The target is a translation initiation inhibitor from Hyphomicrobiales.

Target sequence: MEEQVNNSIRDHATSTGKVVVPAVLKDDVEQFHYAPARRAGDFVFLSGIVASNSQSTAMDAERFRCELRRVFTLMEQLLNACEARVDDVVELQMFHVLGSDRLALDKAGQLAVIAAVRDEFFPAPYPACVELAVAELNSADGLVEIKATAFAPLLPRGQM

Starting minibinder sequence: SKIKKNLAETEAKYDELDKLAKKHKKLDAAKDAAKKVVKELKEAIKSGDDDLWAPMPIEMSKNDTAALVLIVVENKKGKLLKRYDFSLDLEDN

The two are predicted to dock like this:
């Protein structure tokens, strides 16, 4: 059984839709000046969300799954606040820092855990996806950054 | 012993959340969900159906003005069985 409680997201109107800001990201938005999610007409654009390990000890697979679930859960909350669902996501972009000392996993293990958790949120017929290995993320403790774009018309097109 | 370790970690996270909920009543629903999950793990151990784990990451914003709480129940293979998520503005204004 799944339960979501979300009383913390603020909407900011724009000429083409809105920006949504969850309370947990309020300070980040004020400091770094970005939109966590932005609806523009029928499209919703999410900023990248980073899975990280800020601890001094390497993260095992169980803890990495937990961190990845946090990332995808936040993504889902942002989509829902924009009147979209995860099945409206048409594209994922994934930027991997592979072989990091912050994980107690080899490169194949890291990718396998990421793919397994992604499958929990994005079953077939799957979004379009690109995945890149990068030397580092802007966040020094980041392990993967995941960006989603959704198509979620408020007035269904199929009435034509 | 992995089962006992998993229960102890879940209980420690519940205790952490219970303390936060005493300061922030908006966390009561998250605390109640965590308590239910601790009970489920204890019942699974008692009945010999003992392959559950329930990580409960708690993220508090600076100055405790917002919280993100994720509660997951998974089996021994890491398959997600249940998920509760809470995104809360803890300010009184």
């Amino acid at each position: 059984m799944e339960e979501q409680v979300n009383n913390s997201i603020r909407d900011h109107a724009t000429s083409t839709g809105k920006v949504v800001v969850p309370a947990v990201l309020k300070d980040d938005v004020e400091q770094f000046h970005y939109a966590p999610a932005r609806r523009a007409g029928d499209f919703v654009f999410l900023s990248g969300i980073v899975a990280s390990n800020s601890q001094s000890t390497a993260m095992d697979a169980e803890r990495f799954r937990c961190e990845l679930r946090r990332v995808f859960t936040l993504m889902e909350q942002l989509l829902n606040a924009c009147e979209a669902r995860v099945d409206d996501v048409v594209e994922l972009q994934m930027f991997h820092v592979l072989g990091s000392d912050r994980l107690a996993l080899d490169k194949a293990g890291q990718l396998a855990v990421i793919a397994a958790v992604r499958d929990e949120f994005f079953p077939a017929p799957y979004p379009a996806c690109v995945e890149l290995a990068v030397a580092e993320l802007n966040s020094a403790d980041g392990l993967v950054e995941i960006k989603a774009t959704a198509f979620a018309p408020l007035l269904p097109r199929g009435q034509m | 012993s992995k089962i006992k370790k998993n229960l102890a970690e879940t209980e420690a996270k519940y205790d952490e959340l219970d303390k936060l909920a005493k300061k922030h009543k908006k966390l009561d629903a998250a605390k109640d969900a965590a308590k239910k999950v601790v009970k489920e793990l204890k019942e699974a151990i008692k009945s010999g159906d003992d392959d559950l784990w329930a990580p409960m990451p708690i993220e508090m914003s600076k100055n405790d003005t917002a919280a993100l709480v994720l509660i997951v129940v998974e089996n021994k293979k890491g398959k997600l069985l249940k998920r509760y998520d809470f995104s809360l503005d803890l300010e009184d204004n």

All structures and binding outcomes described here are computed predictions, not measurements.

The first mutant carries D85S, in strand 4 of the binder. The starting design has no reliable placement on the target, so D85 has no contacts to describe. The substitution is predicted to boost binding, and this mutant becomes the running best. The binder now docks, with S85 lightly brushing target Q4, V5, T73 and Q77. A small, neutral side chain probably fits this uncharged spot better than a carboxylate, which is costly to remove from water.

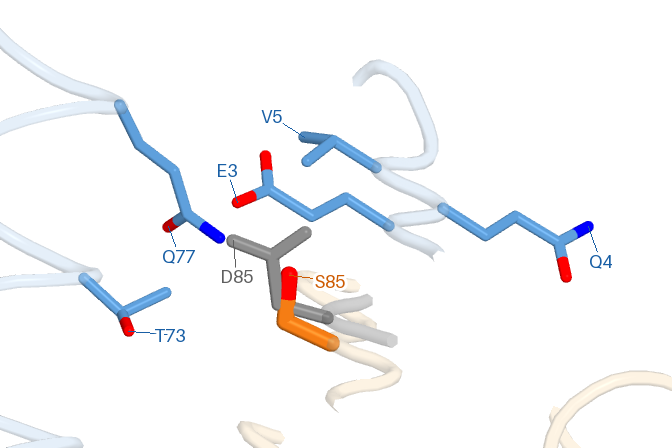
D85S beside target E3, Q4, V5, T73 and Q77, with the old side chain in gray, the new one in orange and target residues in blue. Only one of the repeated predictions is pictured each time, with dashes for its possible hydrogen bonds; the text goes by what most predictions agree on, which may be fewer bonds.

E91F changes a binder loop glutamate that has no lasting contact with the target. Predicted affinity is lower, so E91 stays. The mutant has no dependable docking position. The contacts do not explain why.

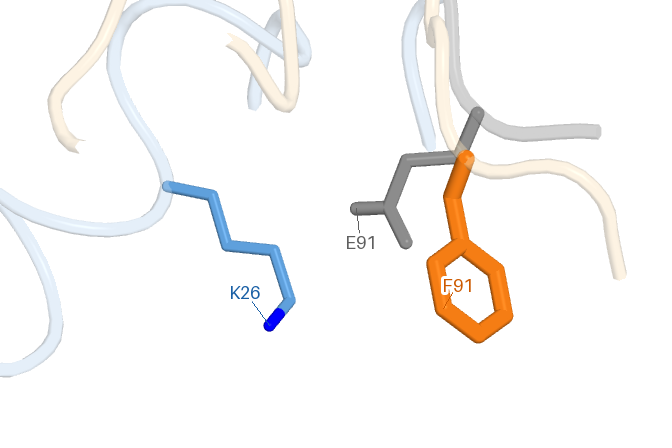
E91F, shown with target K26.

Binder G78 lies in a loop, where its backbone hydrogen-bonds to target R69. With G78E, the modelled interface deteriorates sharply. No well-defined complex remains, even though glutamate could in principle pair with a nearby arginine. The loop may need a backbone shape that only glycine adopts easily.

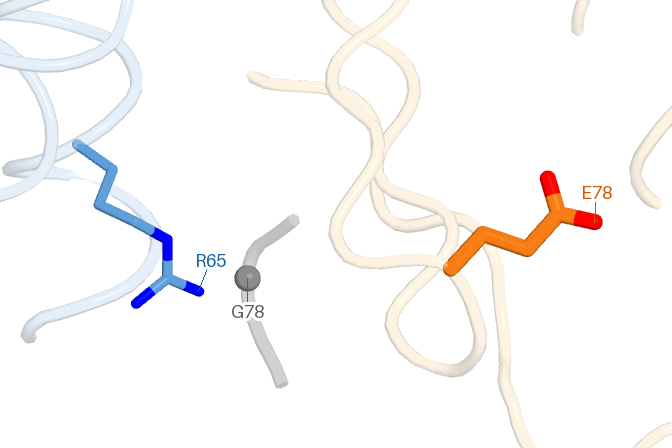
G78E laid onto the earlier design's pose, with target R65.

In strand 4, D89I replaces an aspartate that rests against target S8 and A23 and forms a salt bridge with target R10. Predicted affinity decreases, and D89 is retained. The binder's placement becomes uncertain, probably because isoleucine cannot replace the charge pairing with R10.

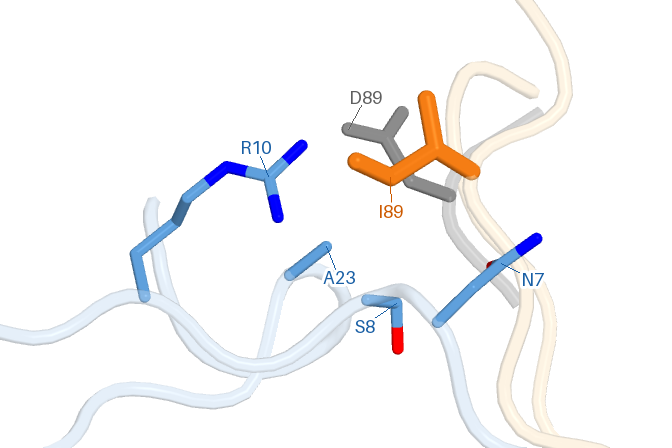
D89I among target N7, S8, R10 and A23.

R83H alters the same strand. Binder R83 pairs its backbone with target E3, hydrogen-bonds to T73, forms a salt bridge with E76 and lies against F121. The substitution is predicted to diminish binding and is dropped. The mutant lacks a reliable bound position. Histidine, being shorter and mostly neutral, is presumably unable to keep the arginine's side-chain network together.

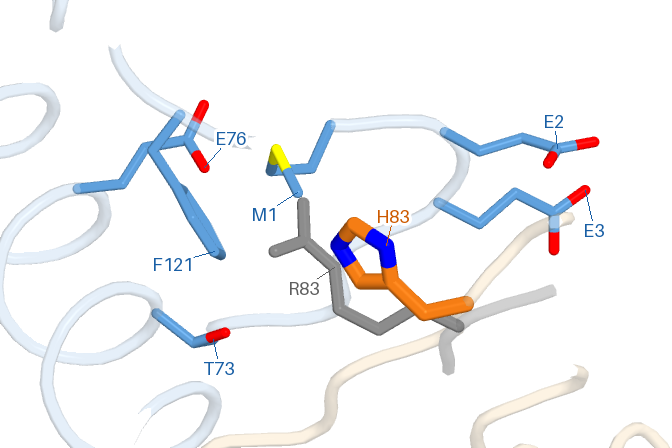
R83H with target M1, E2, E3, T73, E76 and F121.

G78L returns to the loop glycine whose backbone bonds to target R69. Predicted affinity is far lower than for the running best, and G78 remains. Again the binder finds no settled position. Since charged and hydrophobic replacements both fare badly, the likely requirement is glycine's flexibility or its lack of bulk.

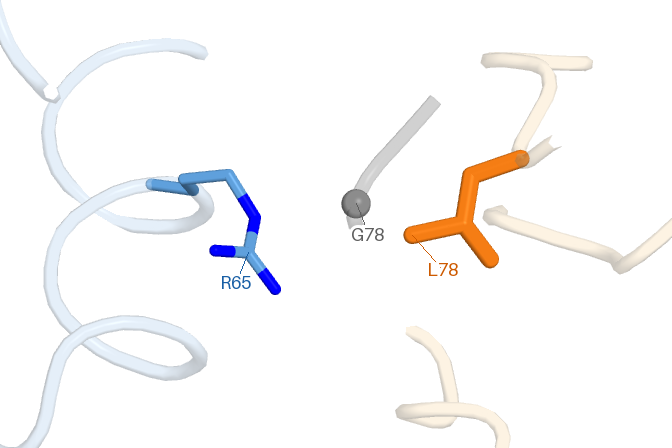
G78L superimposed on the earlier design's pose, with target R65.

On binder strand 3, A66L enlarges an alanine nestled against target A23 and V24. The modelled interface deteriorates, so alanine is kept. No convincing complex emerges, which suggests that this hydrophobic contact has too little room for leucine.

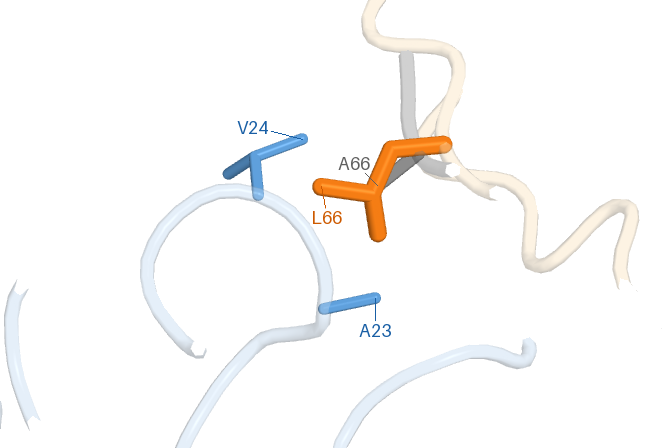
A66L next to target A23 and V24.

S87K replaces a strand 4 serine that hydrogen-bonds to target S8 through both backbone and side chain. Predicted affinity decreases steeply, and the running best stands. The mutant cannot be placed with confidence. A long, positively charged side chain is probably hard to accommodate where serine makes a short polar contact.

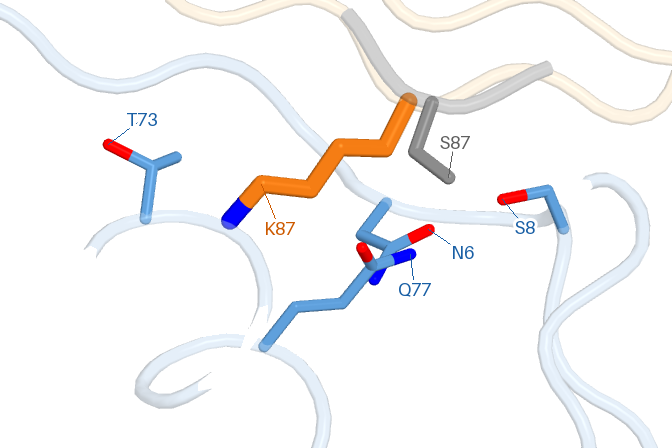
S87K with target N6, S8, T73 and Q77.

Binder K26, in helix 2, has no consistent partner on the target. K26R leaves predicted affinity about the same and is not carried forward. Arginine finds no regular partner either, so exchanging one positive residue for another here seems to matter little.

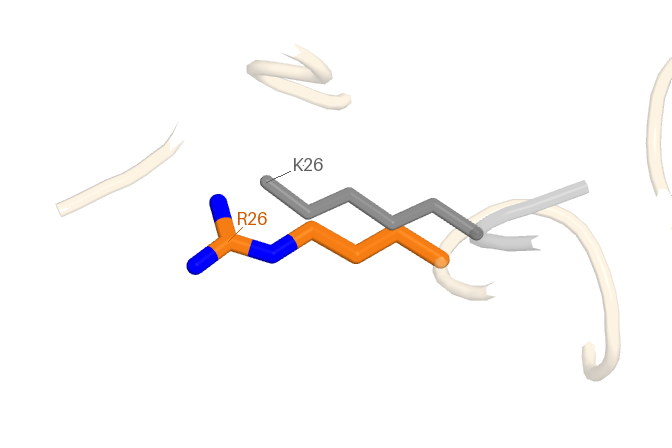
K26R on the binder, with no target residue near enough to draw.

In strand 1, P55F replaces a proline that sits against target C66. This substitution is predicted to boost binding greatly, and it joins D85S in the running best. F55 reaches target E62 as well as C66. Elsewhere, binder L68 shifts from target R70 to V24, and binder S87 gains contact with target N6. The aromatic ring probably covers more of the target helix, although removing proline's backbone constraint may also help.

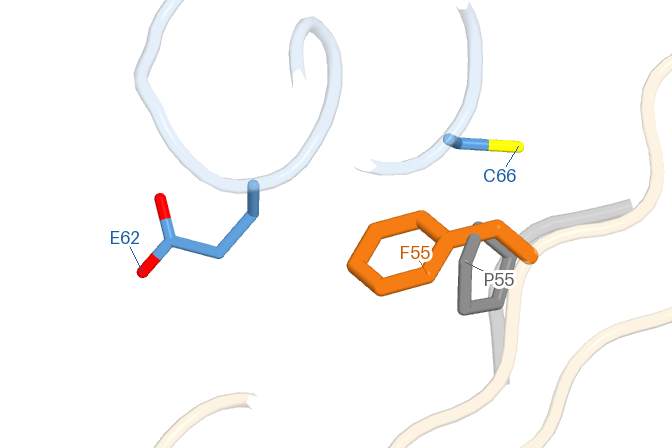
P55F beside target E62 and C66.

A29K changes a helix 2 alanine with no stable target contact. Predicted affinity is essentially unchanged, and A29 stays. The lysine only grazes target V5, apparently too lightly to matter.

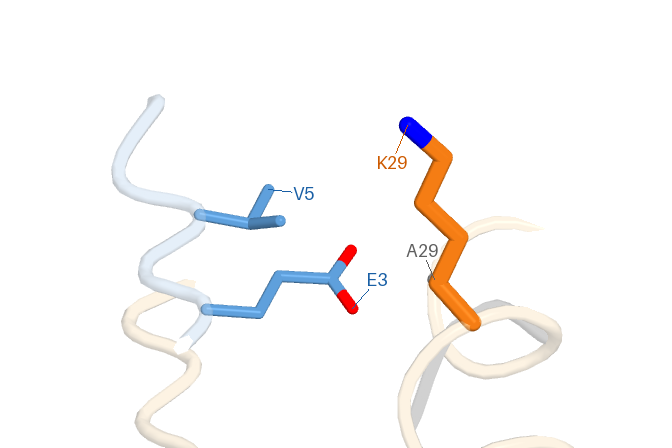
A29K, shown with target E3 and V5.

Binder K82, in strand 4, makes glancing contact with target M1. With K82Y, predicted affinity is lower, and the mutant is set aside. Tyrosine lies more fully against M1, while new contacts link binder E59 to target R70, binder V72 to target R69, and binder S85 to target Q77. These gains do not explain the result, and they show that added contacts need not make a better design.

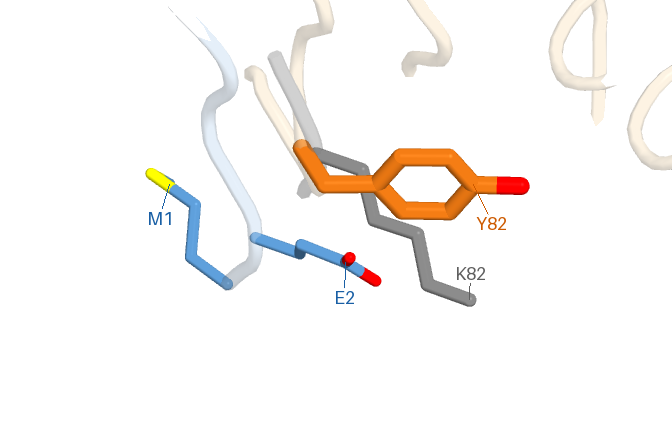
K82Y near target M1 and E2.

S87N revisits the strand 4 serine, which in the running best pairs its backbone with target V5 and N7, touches N6 and hydrogen-bonds to S8. The modelled interface holds roughly steady, and serine is kept. Asparagine preserves these contacts and adds a hydrogen bond to target Q77, as does binder S85, while binder L80 loses contact with target E120. The gains and loss may cancel. Taken with S87K, this suggests that the site accepts compact, neutral polar residues.

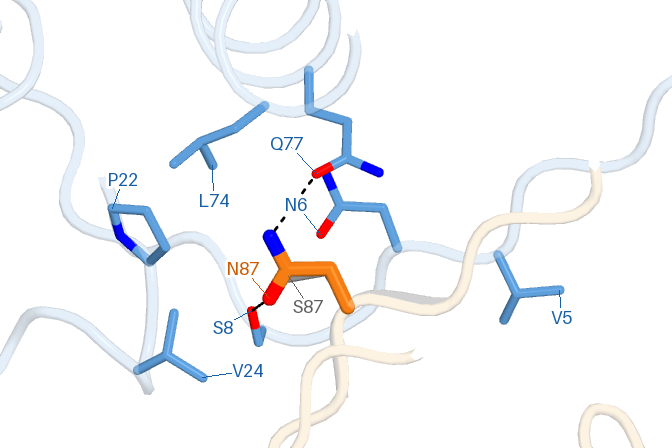
S87N among target V5, N6, S8, P22, V24, L74 and Q77.

P57L replaces a binder loop proline that leans on target C66. Predicted affinity decreases, so P57 remains. Leucine touches both C66 and R70 of the target, so lost contact is not the explanation. Proline's rigidity may help hold the loop in shape.

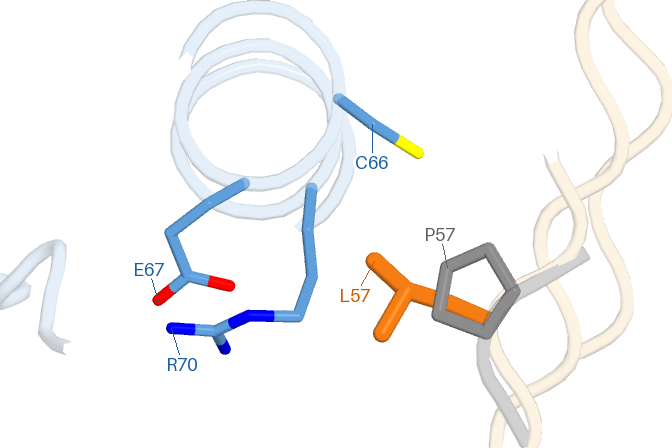
P57L with target C66, E67 and R70.

In strand 3, E74S changes a glutamate that forms salt bridges with target R65 and R69. The substitution is predicted to diminish binding severely and is discarded. The binder no longer docks reliably. Short, uncharged serine cannot bridge the arginines, and that pairing is probably an anchor for the complex.

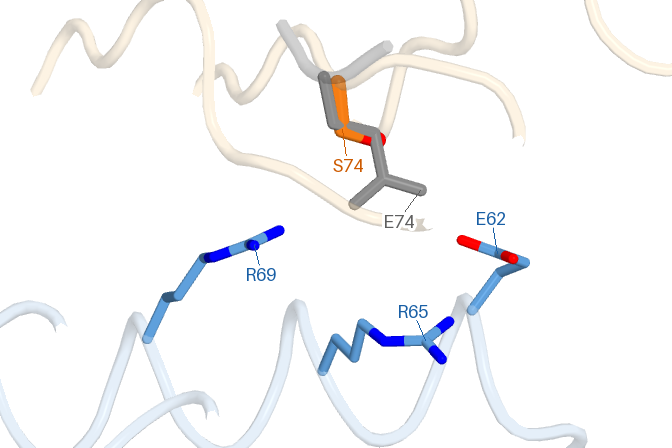
E74S facing target E62, R65 and R69.

Binder F86, in strand 4, rests on target V5. With F86L, the modelled interface deteriorates, and phenylalanine stays. Leucine still meets V5, but binder S87 loses its contact with target N6. The larger ring may help seat this stretch of strand against the target.

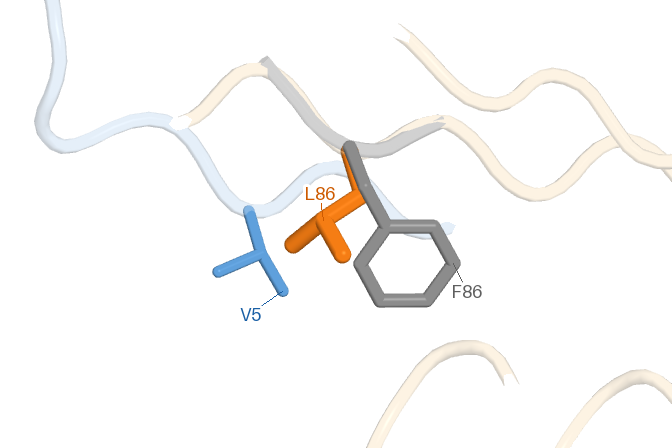
F86L beside target V5.

L68F changes a strand 3 leucine that contacts target V24. Predicted affinity is higher, and the mutant becomes the running best. F68 keeps V24 and also reaches target R70 and T73. Its ring probably fills a space that leucine, which touched first R70 and later V24, does not span.

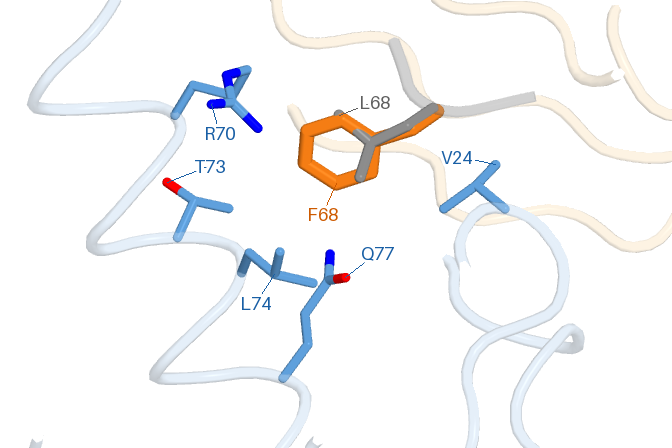
L68F with target V24, R70, T73, L74 and Q77.

The best design overall combines D85S, P55F and L68F. Its predicted affinity is far higher than that of the starting design, and its interface is modelled with confidence.

Final sequence: SKIKKNLAETEAKYDELDKLAKKHKKLDAAKDAAKKVVKELKEAIKSGDDDLWAFMPIEMSKNDTAAFVLIVVENKKGKLLKRYSFSLDLEDN

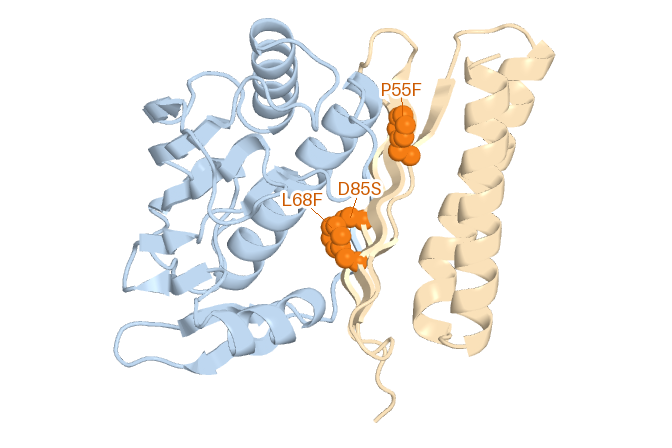
The whole final complex, with the target in pale blue, the binder in pale orange and the side chains that differ from the start as orange spheres.

Against this target, the predictions favor a binder strand that pairs with the target's N-terminal segment: binder L81, R83, S85 and S87 make backbone hydrogen bonds along target M1, E3, V5 and N7. On that strand, they favor a small, neutral serine at 85, an aromatic ring at 86 and serine or asparagine at 87.

They also favor matching charges, with binder E74 opposite target R65 and R69, binder R83 opposite target E2 and E76, and binder D89 opposite target R10. Binder K2 and E9 form further salt bridges with target E62 and R63, respectively, though no mutant tests them. Phenylalanine is preferred at binder position 55, over target E62, R63 and C66, and at 68, between target V24, R70 and T73.

Elsewhere, the modelled interface does best when the binder keeps a small alanine at 66, proline at 57 and glycine at 78. The predictions argue against giving up the charges at 74, 83 and 89, or placing aspartate at 85 or lysine at 87. They also disfavor tyrosine at 82 and phenylalanine at 91, for reasons the contacts leave open.